A phenylalanine on a helix of polynucleotide kinase, flanked by a cysteine and by leucines from another helix, marks the site that this small helical binder covers. Nothing here has been assayed: the structures and all effects on binding are a model's predictions.

The target's sequence is: MKNILVENLNLKLKEGHAVCFDFDGVIHKYSKGWQDGSIYDEYNKEIINLMCFLQKAGIPIFICSTREPMQIISWWNKQGFWCEAVSISNDKTFWNDLNCIGVTNRKLPAQLYIDDRAYNYSEQTMKEIILDLSVKE

The starting binder's sequence is: SWLQILKDGLRGATPILAERDGFTDEQEQEVLAMLDDIYAEAKREDLSPDEFFLRFVEAYQEVKAAQ

This is the structural model for those sequences.
Amino acid sequence: MKNILVENLNLKLKEGHAVCFDFDGVIHKYSKGWQDGSIYDEYNKEIINLMCFLQKAGIPIFICSTREPMQIISWWNKQGFWCEAVSISNDKTFWNDLNCIGVTNRKLPAQLYIDDRAYNYSEQTMKEIILDLSVKE
Amino acid sequence: SWLQILKDGLRGATPILAERDGFTDEQEQEVLAMLDDIYAEAKREDLSPDEFFLRFVEAYQEVKAAQ
């Protein structure tokens, strides 16, 4: 069913076919960093819009975060978004549901991971990471 | 609302897909105009998110097929 919509828009489903979004710094602006552990900031509208588009196009979407999943789920469900968020059961090794947003603290397989602190691996990754972590004088 | 979020997502995606698919500016604007019409219908008829998205896909493909 949803595969037809993906084909009609020429979108790819790769092995691990879900797209995974980090929460803080991605969905949640998190502009002040750690405060008291609350979800204190606005959400990034562009990211929410992207998540909605991808899921409706037939791509499963989940959130992976170090936060307790129920905190994110409660927050998400209060926003009045297009679908509910649910905890991904510990016995699931992948996420393929198209009716909910999955939430987990495990790095499940995905075709893409959207993270504000990630490097796209390349032959330059060692250089980029060492320079990025270097103390500036 | 969910309807506004989906509309905004589709509106954001349209120029990206149009550029990928080699649409003229006129074709891109045609899709955006059809999106506005589908949004108005979705509000009037209380369309589900899936119905709204499907109508967009059909509109996009119609413009693409005329290419």

That phenylalanine is the target's Phe53. The binder's first helix runs across it and Cys52 toward the target's Phe81 and Trp82, while its third helix lies against the target's Leu5, Asn8, Leu9 and Lys56. The binder has a Phe53 too, so keep the chains apart. Mutations are always in the binder, and each mutant is compared with the reference, the best design up to that point.

In this binder, isoleucine 5 to valine with lysine 64 to tyrosine is predicted to reduce binding. Ile5, on the first helix, rests against the target's Ile48, Cys52, Phe81 and Trp82; Lys64, on the third, only grazes the target's Asn10. The mutant cannot be placed reliably. Valine may be too short for that hydrophobic patch, but either mutation could be responsible.

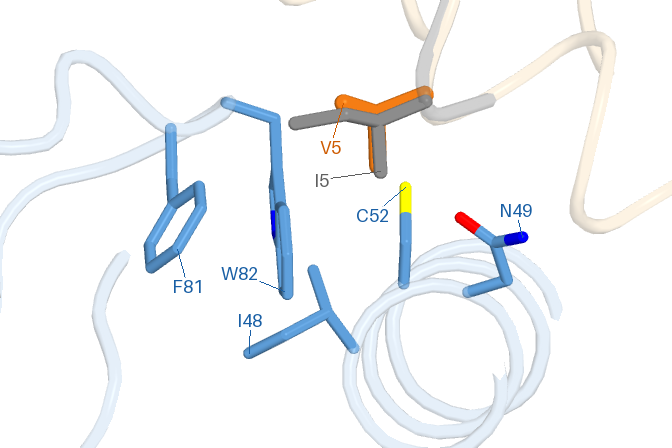
Isoleucine 5 to valine near the target's Ile48, Cys52, Phe81 and Trp82, with the old side chain gray, the new one orange and target residues blue. In every panel, a dashed line is a polar contact in that particular model; only those that persist from model to model count as bonds in the text.

Compared with the reference, the binder carrying leucine 17 to tyrosine and aspartate 50 to glutamate shows a large loss of predicted affinity. Leu17 brushes the target's Leu9 and Phe53, and Asp50 forms salt bridges with its Lys2 and Lys56. No dependable complex emerges. Glutamate keeps the charge, so its extra length or tyrosine's bulk may be the trouble.

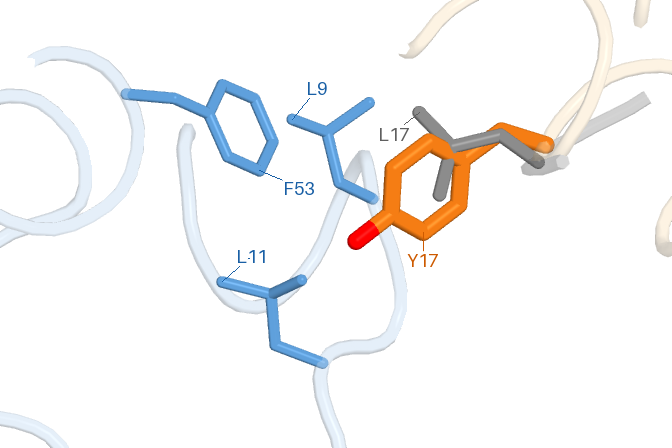
Leucine 17 to tyrosine beside the target's Leu9, Leu11 and Phe53.

Against the target, the mutant with arginine 20 to valine and lysine 64 to histidine performs worse than the reference in the model. Arg20 hydrogen-bonds to the backbone of the target's Leu9 and Asn10, which valine's side chain cannot do. That is a likelier cause than disturbing Lys64's faint contact, although the mutant's position is too uncertain to tell.

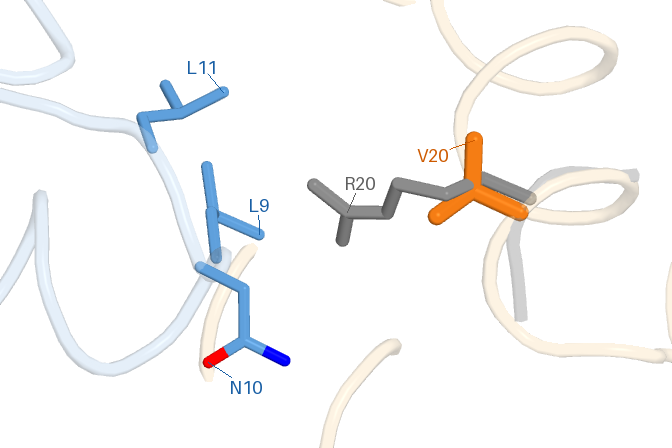
Arginine 20 to valine, overlaid on the earlier design's pose, with the target's Leu9, Asn10 and Leu11.

The short version for alanine 13 to valine with leucine 17 to tyrosine: likely much worse binding. Ala13 sits against the target's Phe53, with Leu17 one helical turn along. Both mutations add bulk near that ring, and no convincing arrangement is found. Crowding is plausible, but Tyr17 has not appeared alone.

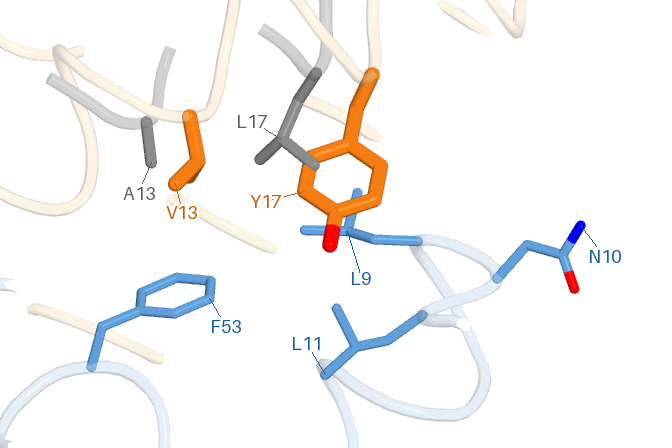
Leucine 17 to tyrosine and alanine 13 to valine near the target's Leu9, Asn10, Leu11 and Phe53.

On its own, isoleucine 5 to asparagine sharply reduces predicted binding. The contacts with the target's Ile48, Cys52, Phe81 and Trp82 give way to an unresolved interface. Asparagine is similar in size, but burying an amide without hydrogen-bond partners is costly, which suggests that this patch needs a nonpolar side chain.

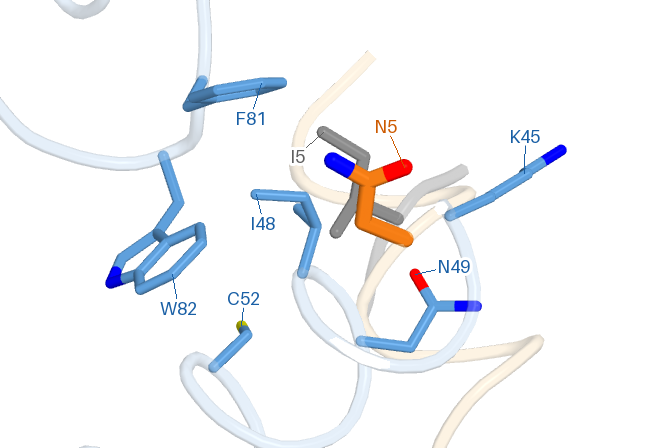
Isoleucine 5 to asparagine among the target's Ile48, Asn49, Cys52, Phe81 and Trp82.

Relative to the reference, the binder carrying glycine 9 to serine gains predicted affinity, and becomes the new reference. Gly9, in the first helix, hardly reaches the target's Asn49 and Phe53. Serine hydrogen-bonds to the backbone of both and fits against Asn49 and Cys52. The binder's Leu17 also settles onto the target's Phe53, while its Ile5, Leu6 and Tyr60 lose contact with the target's Cys52, Lys56 and Leu9, respectively. A small hydroxyl group apparently fills a gap and finds polar partners there.

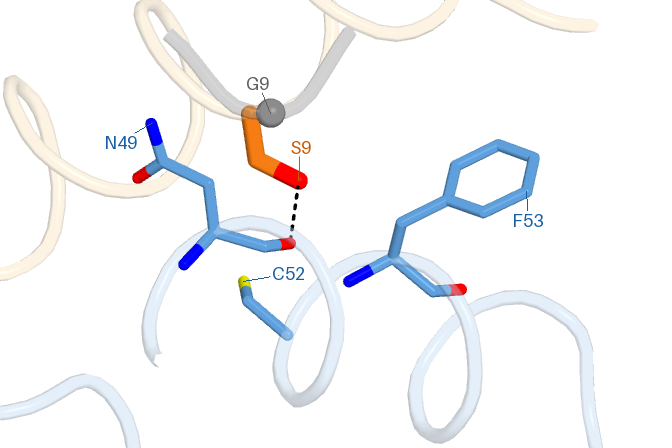
Glycine 9 to serine beside the target's Asn49, Cys52 and Phe53.

The phenylalanine 53 to valine mutant is expected to perform worse than the reference. This third-helix ring spans the target's Leu5, Leu9, Phe53, Lys56 and Ala57, whereas valine reaches only Ile4 and Leu5. The binder's Ser9 also loses its hydrogen bond to the target's Phe53, and Leu17 slips off that residue. Hydrophobicity alone seems insufficient; the pocket needs filling.

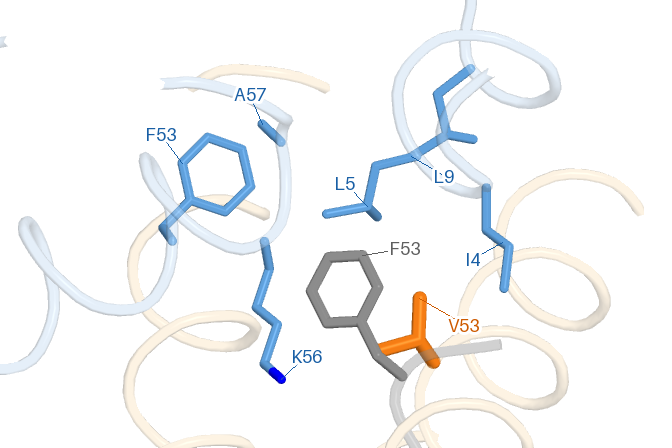
Phenylalanine 53 to valine with the target's Ile4, Leu5, Leu9, Phe53, Lys56 and Ala57.

For serine 9 to phenylalanine, leucine 17 to isoleucine and glutamine 61 to leucine together, the forecast is much worse binding. Ser9 and Gln61 hydrogen-bond to the target's backbone, the latter at Asn8, and Leu17 leans on the target's Phe53. The model finds no trustworthy fit. A large ring in serine's narrow space is a natural suspect, though the effects cannot be separated.

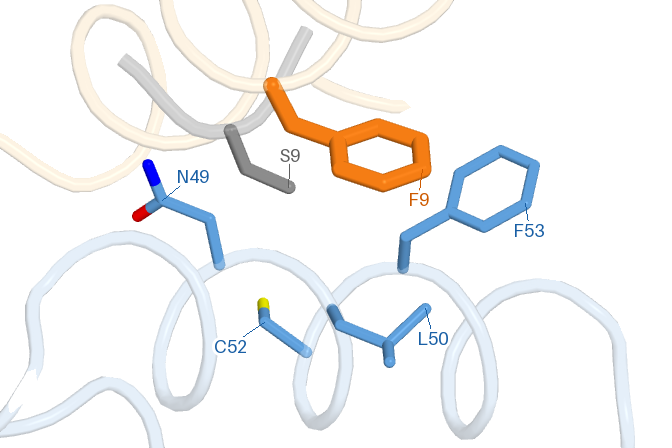
Serine 9 to phenylalanine near the target's Asn49, Leu50, Cys52 and Phe53.

In this binder, combining tryptophan 2 to glutamate, arginine 20 to isoleucine and aspartate 50 to glutamate greatly reduces predicted binding. Trp2 lies on the target's Trp82 and makes a backbone hydrogen bond with its Gly80. The mutations replace that ring with a charge, remove Arg20's hydrogen-bonding group and lengthen the acid paired with the target's lysines. The complex becomes uncertain, and any of them could contribute.

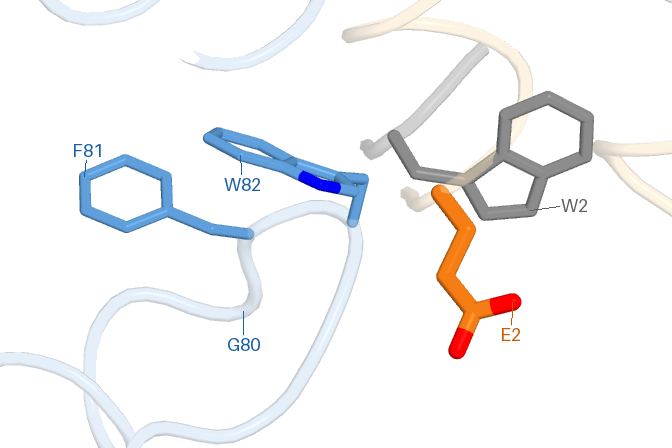
Tryptophan 2 to glutamate beside the target's Gly80, Phe81 and Trp82.

Next to the reference, the binder carrying serine 9 to histidine, leucine 17 to methionine and phenylalanine 53 to tryptophan shows a steep loss of computed affinity. All three original residues engage the target's Phe53, and the mutant has no well-defined placement. Enlarging positions 9 and 53 together may overfill the space around that ring.

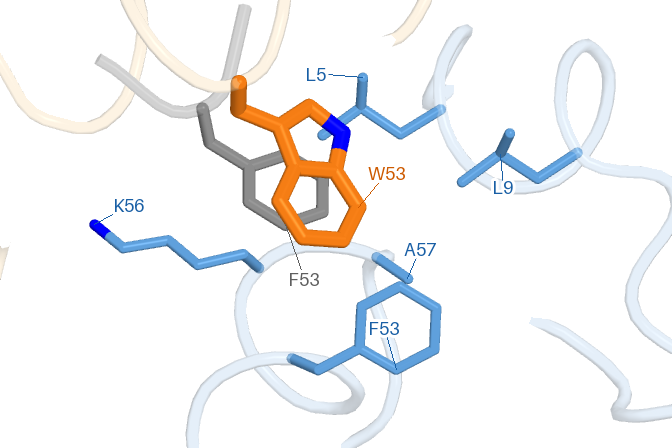
Phenylalanine 53 to tryptophan with the target's Leu5, Leu9, Phe53, Lys56 and Ala57.

The mutant with leucine 6 to methionine, phenylalanine 53 to leucine and leucine 54 to tyrosine is predicted to perform worse than the reference. Met6 trades the target's Cys52 for Lys56, and Tyr54 reaches its Met1 and Ile4, where Leu54 only skimmed Leu5. Leu53, like valine before it, touches just the target's Ile4 and Leu5, and again Ser9 and Leu17 lose their hold on the target's Phe53. The resemblance points to the missing ring, without isolating it.

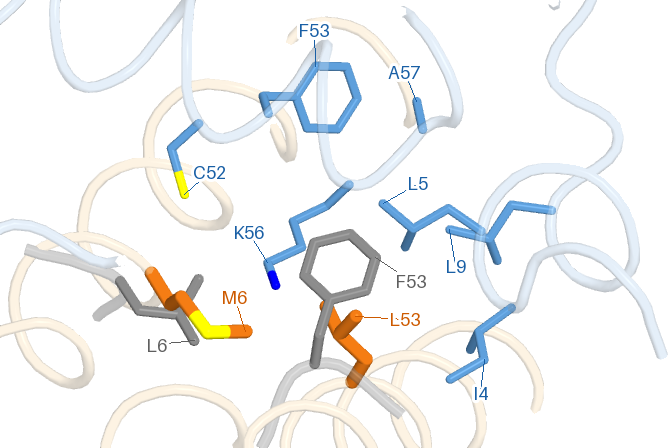
Phenylalanine 53 to leucine and leucine 6 to methionine near the target's Leu5, Leu9, Cys52, Phe53 and Lys56.

In brief, for arginine 20 to alanine with phenylalanine 53 to tyrosine: likely far worse binding. Alanine cannot supply arginine's hydrogen bonds to the target's Leu9 and Asn10, and tyrosine brings a hydroxyl into a largely nonpolar pocket. With no credible complex to inspect, both explanations remain open.

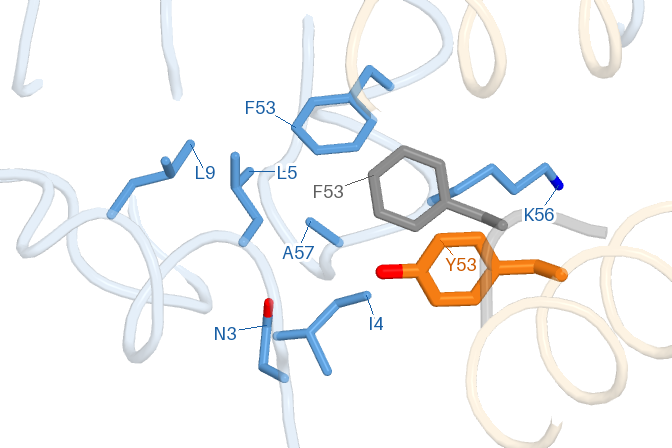
Phenylalanine 53 to tyrosine among the target's Leu5, Leu9, Phe53, Lys56 and Ala57.

Here, serine 9 to glycine with phenylalanine 53 to tryptophan reduces predicted binding. Glycine gives up serine's hydrogen bonds. Tryptophan keeps the target's Leu9, Phe53, Lys56 and Ala57 but loses Leu5, and the binder's Asp50 parts from the target's Lys2. The larger ring can thus be accommodated, but undoing the helpful serine could by itself explain the decline.

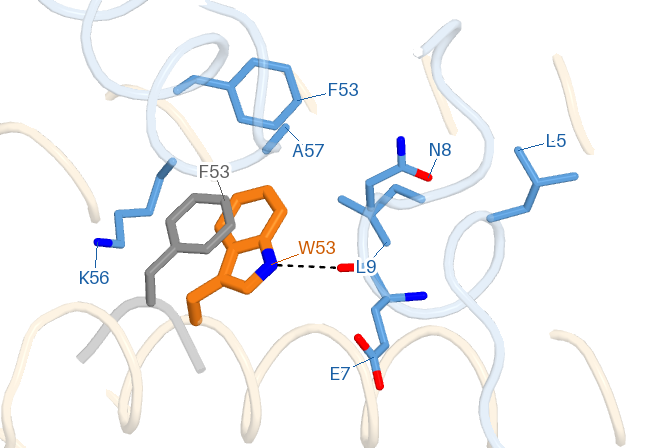
Phenylalanine 53 to tryptophan beside the target's Leu5, Asn8, Leu9, Phe53, Lys56 and Ala57.

Compared with the reference, the binder carrying leucine 6 to methionine and aspartate 37 to glutamate shows a gain in predicted affinity, and both mutations are kept. Leu6 touches the target's Cys52; the longer, flexible methionine holds that contact and adds Lys56, whose hydrocarbon stem can suit a nonpolar neighbor. Position 37, on the second helix, has no lasting target contact either way. Met6 offers the visible explanation, though Glu37 may contribute indirectly.

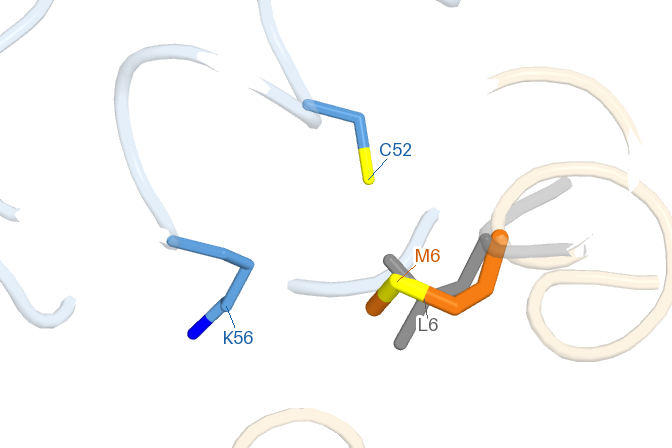
Leucine 6 to methionine beside the target's Cys52 and Lys56.

Against the target, the mutant with isoleucine 5 to threonine and arginine 20 to histidine performs far worse than the reference in the model. Thr5 retains the target's Trp82 and picks up Cys52 but loses Phe81. His20 merely grazes the target's Asn10, without arginine's hydrogen bonds, and the binder's Pro49 leaves the target's Lys56. Both ends of the first helix appear to loosen.

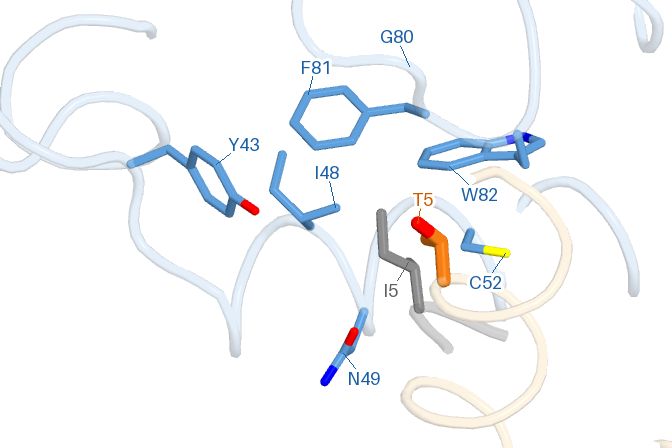
Isoleucine 5 to threonine near the target's Ile48, Cys52, Phe81 and Trp82.

The short version for leucine 10 to methionine with leucine 54 to isoleucine: likely better binding, so this mutant becomes the reference. Ile54 rests on the target's Leu5, which leucine only brushed, and the binder's Met6 now reaches the target's Trp82. Met10, however, gives up leucine's contact with the target's Phe53. Closer packing elsewhere may outweigh that loss, but neither mutation can be credited alone.

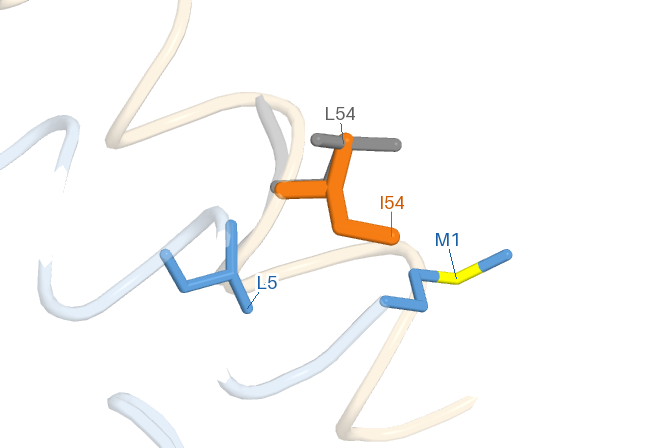
Leucine 54 to isoleucine with the target's Met1 and Leu5.

In this binder, leucine 3 to lysine, threonine 14 to valine and glutamine 61 to leucine together boost predicted binding, and all are carried forward. Positions 3 and 14 make no persistent target contact, before or after. Leu61 stays against the target's Asn8 without glutamine's hydrogen bond, while the binder's Trp2 and Ile54 lose touch with the target's Phe81 and Leu5, respectively. The contacts do not explain this gain.

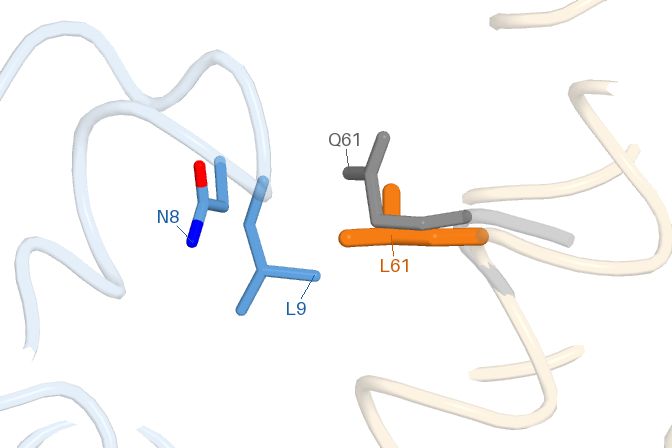
Glutamine 61 to leucine beside the target's Asn8 and Leu9.

This mutant is the best design overall, with a confidently modelled interface and predicted binding far better than the start. It carries Lys3, Met6, Ser9, Met10, Val14, Glu37, Ile54 and Leu61.

Its sequence is: SWKQIMKDSMRGAVPILAERDGFTDEQEQEVLAMLDEIYAEAKREDLSPDEFFIRFVEAYLEVKAAQ

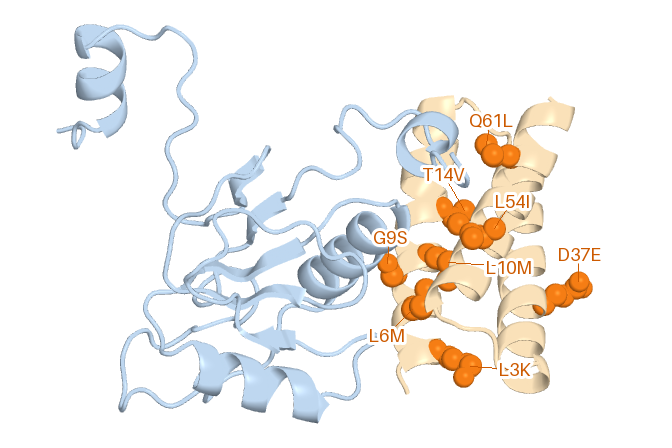
The whole final complex, with the target pale blue, the binder pale orange and side chains that differ from the start shown as orange spheres.

The predictions favor a binder that closely surrounds the target's Phe53. Binder position 53 does best with phenylalanine, spanning that ring and the target's Leu5, Leu9, Lys56 and Ala57. Position 9 favors a small serine that hydrogen-bonds to the target's backbone, and position 5 favors nonpolar isoleucine against the target's Phe81 and Trp82. Single mutations support these three preferences.

The remaining advice rests on combined mutations and modelled contacts. The predictions favor keeping the binder's Ala13 and Leu17 beside the target's Phe53, Trp2 and a flexible Met6 against its Trp82, Arg20 reaching the backbone of its Leu9 and Asn10, and Asp50 paired with its Lys56. The binder's Val57 covers the target's Leu5 and Leu9, and position 61 can meet the target's Asn8 without a hydrogen bond. They weigh against polar residues at binder position 5, smaller aliphatic ones at 53 and, less certainly, added bulk at 9, 13 or 17 and any loss of the arginine at 20.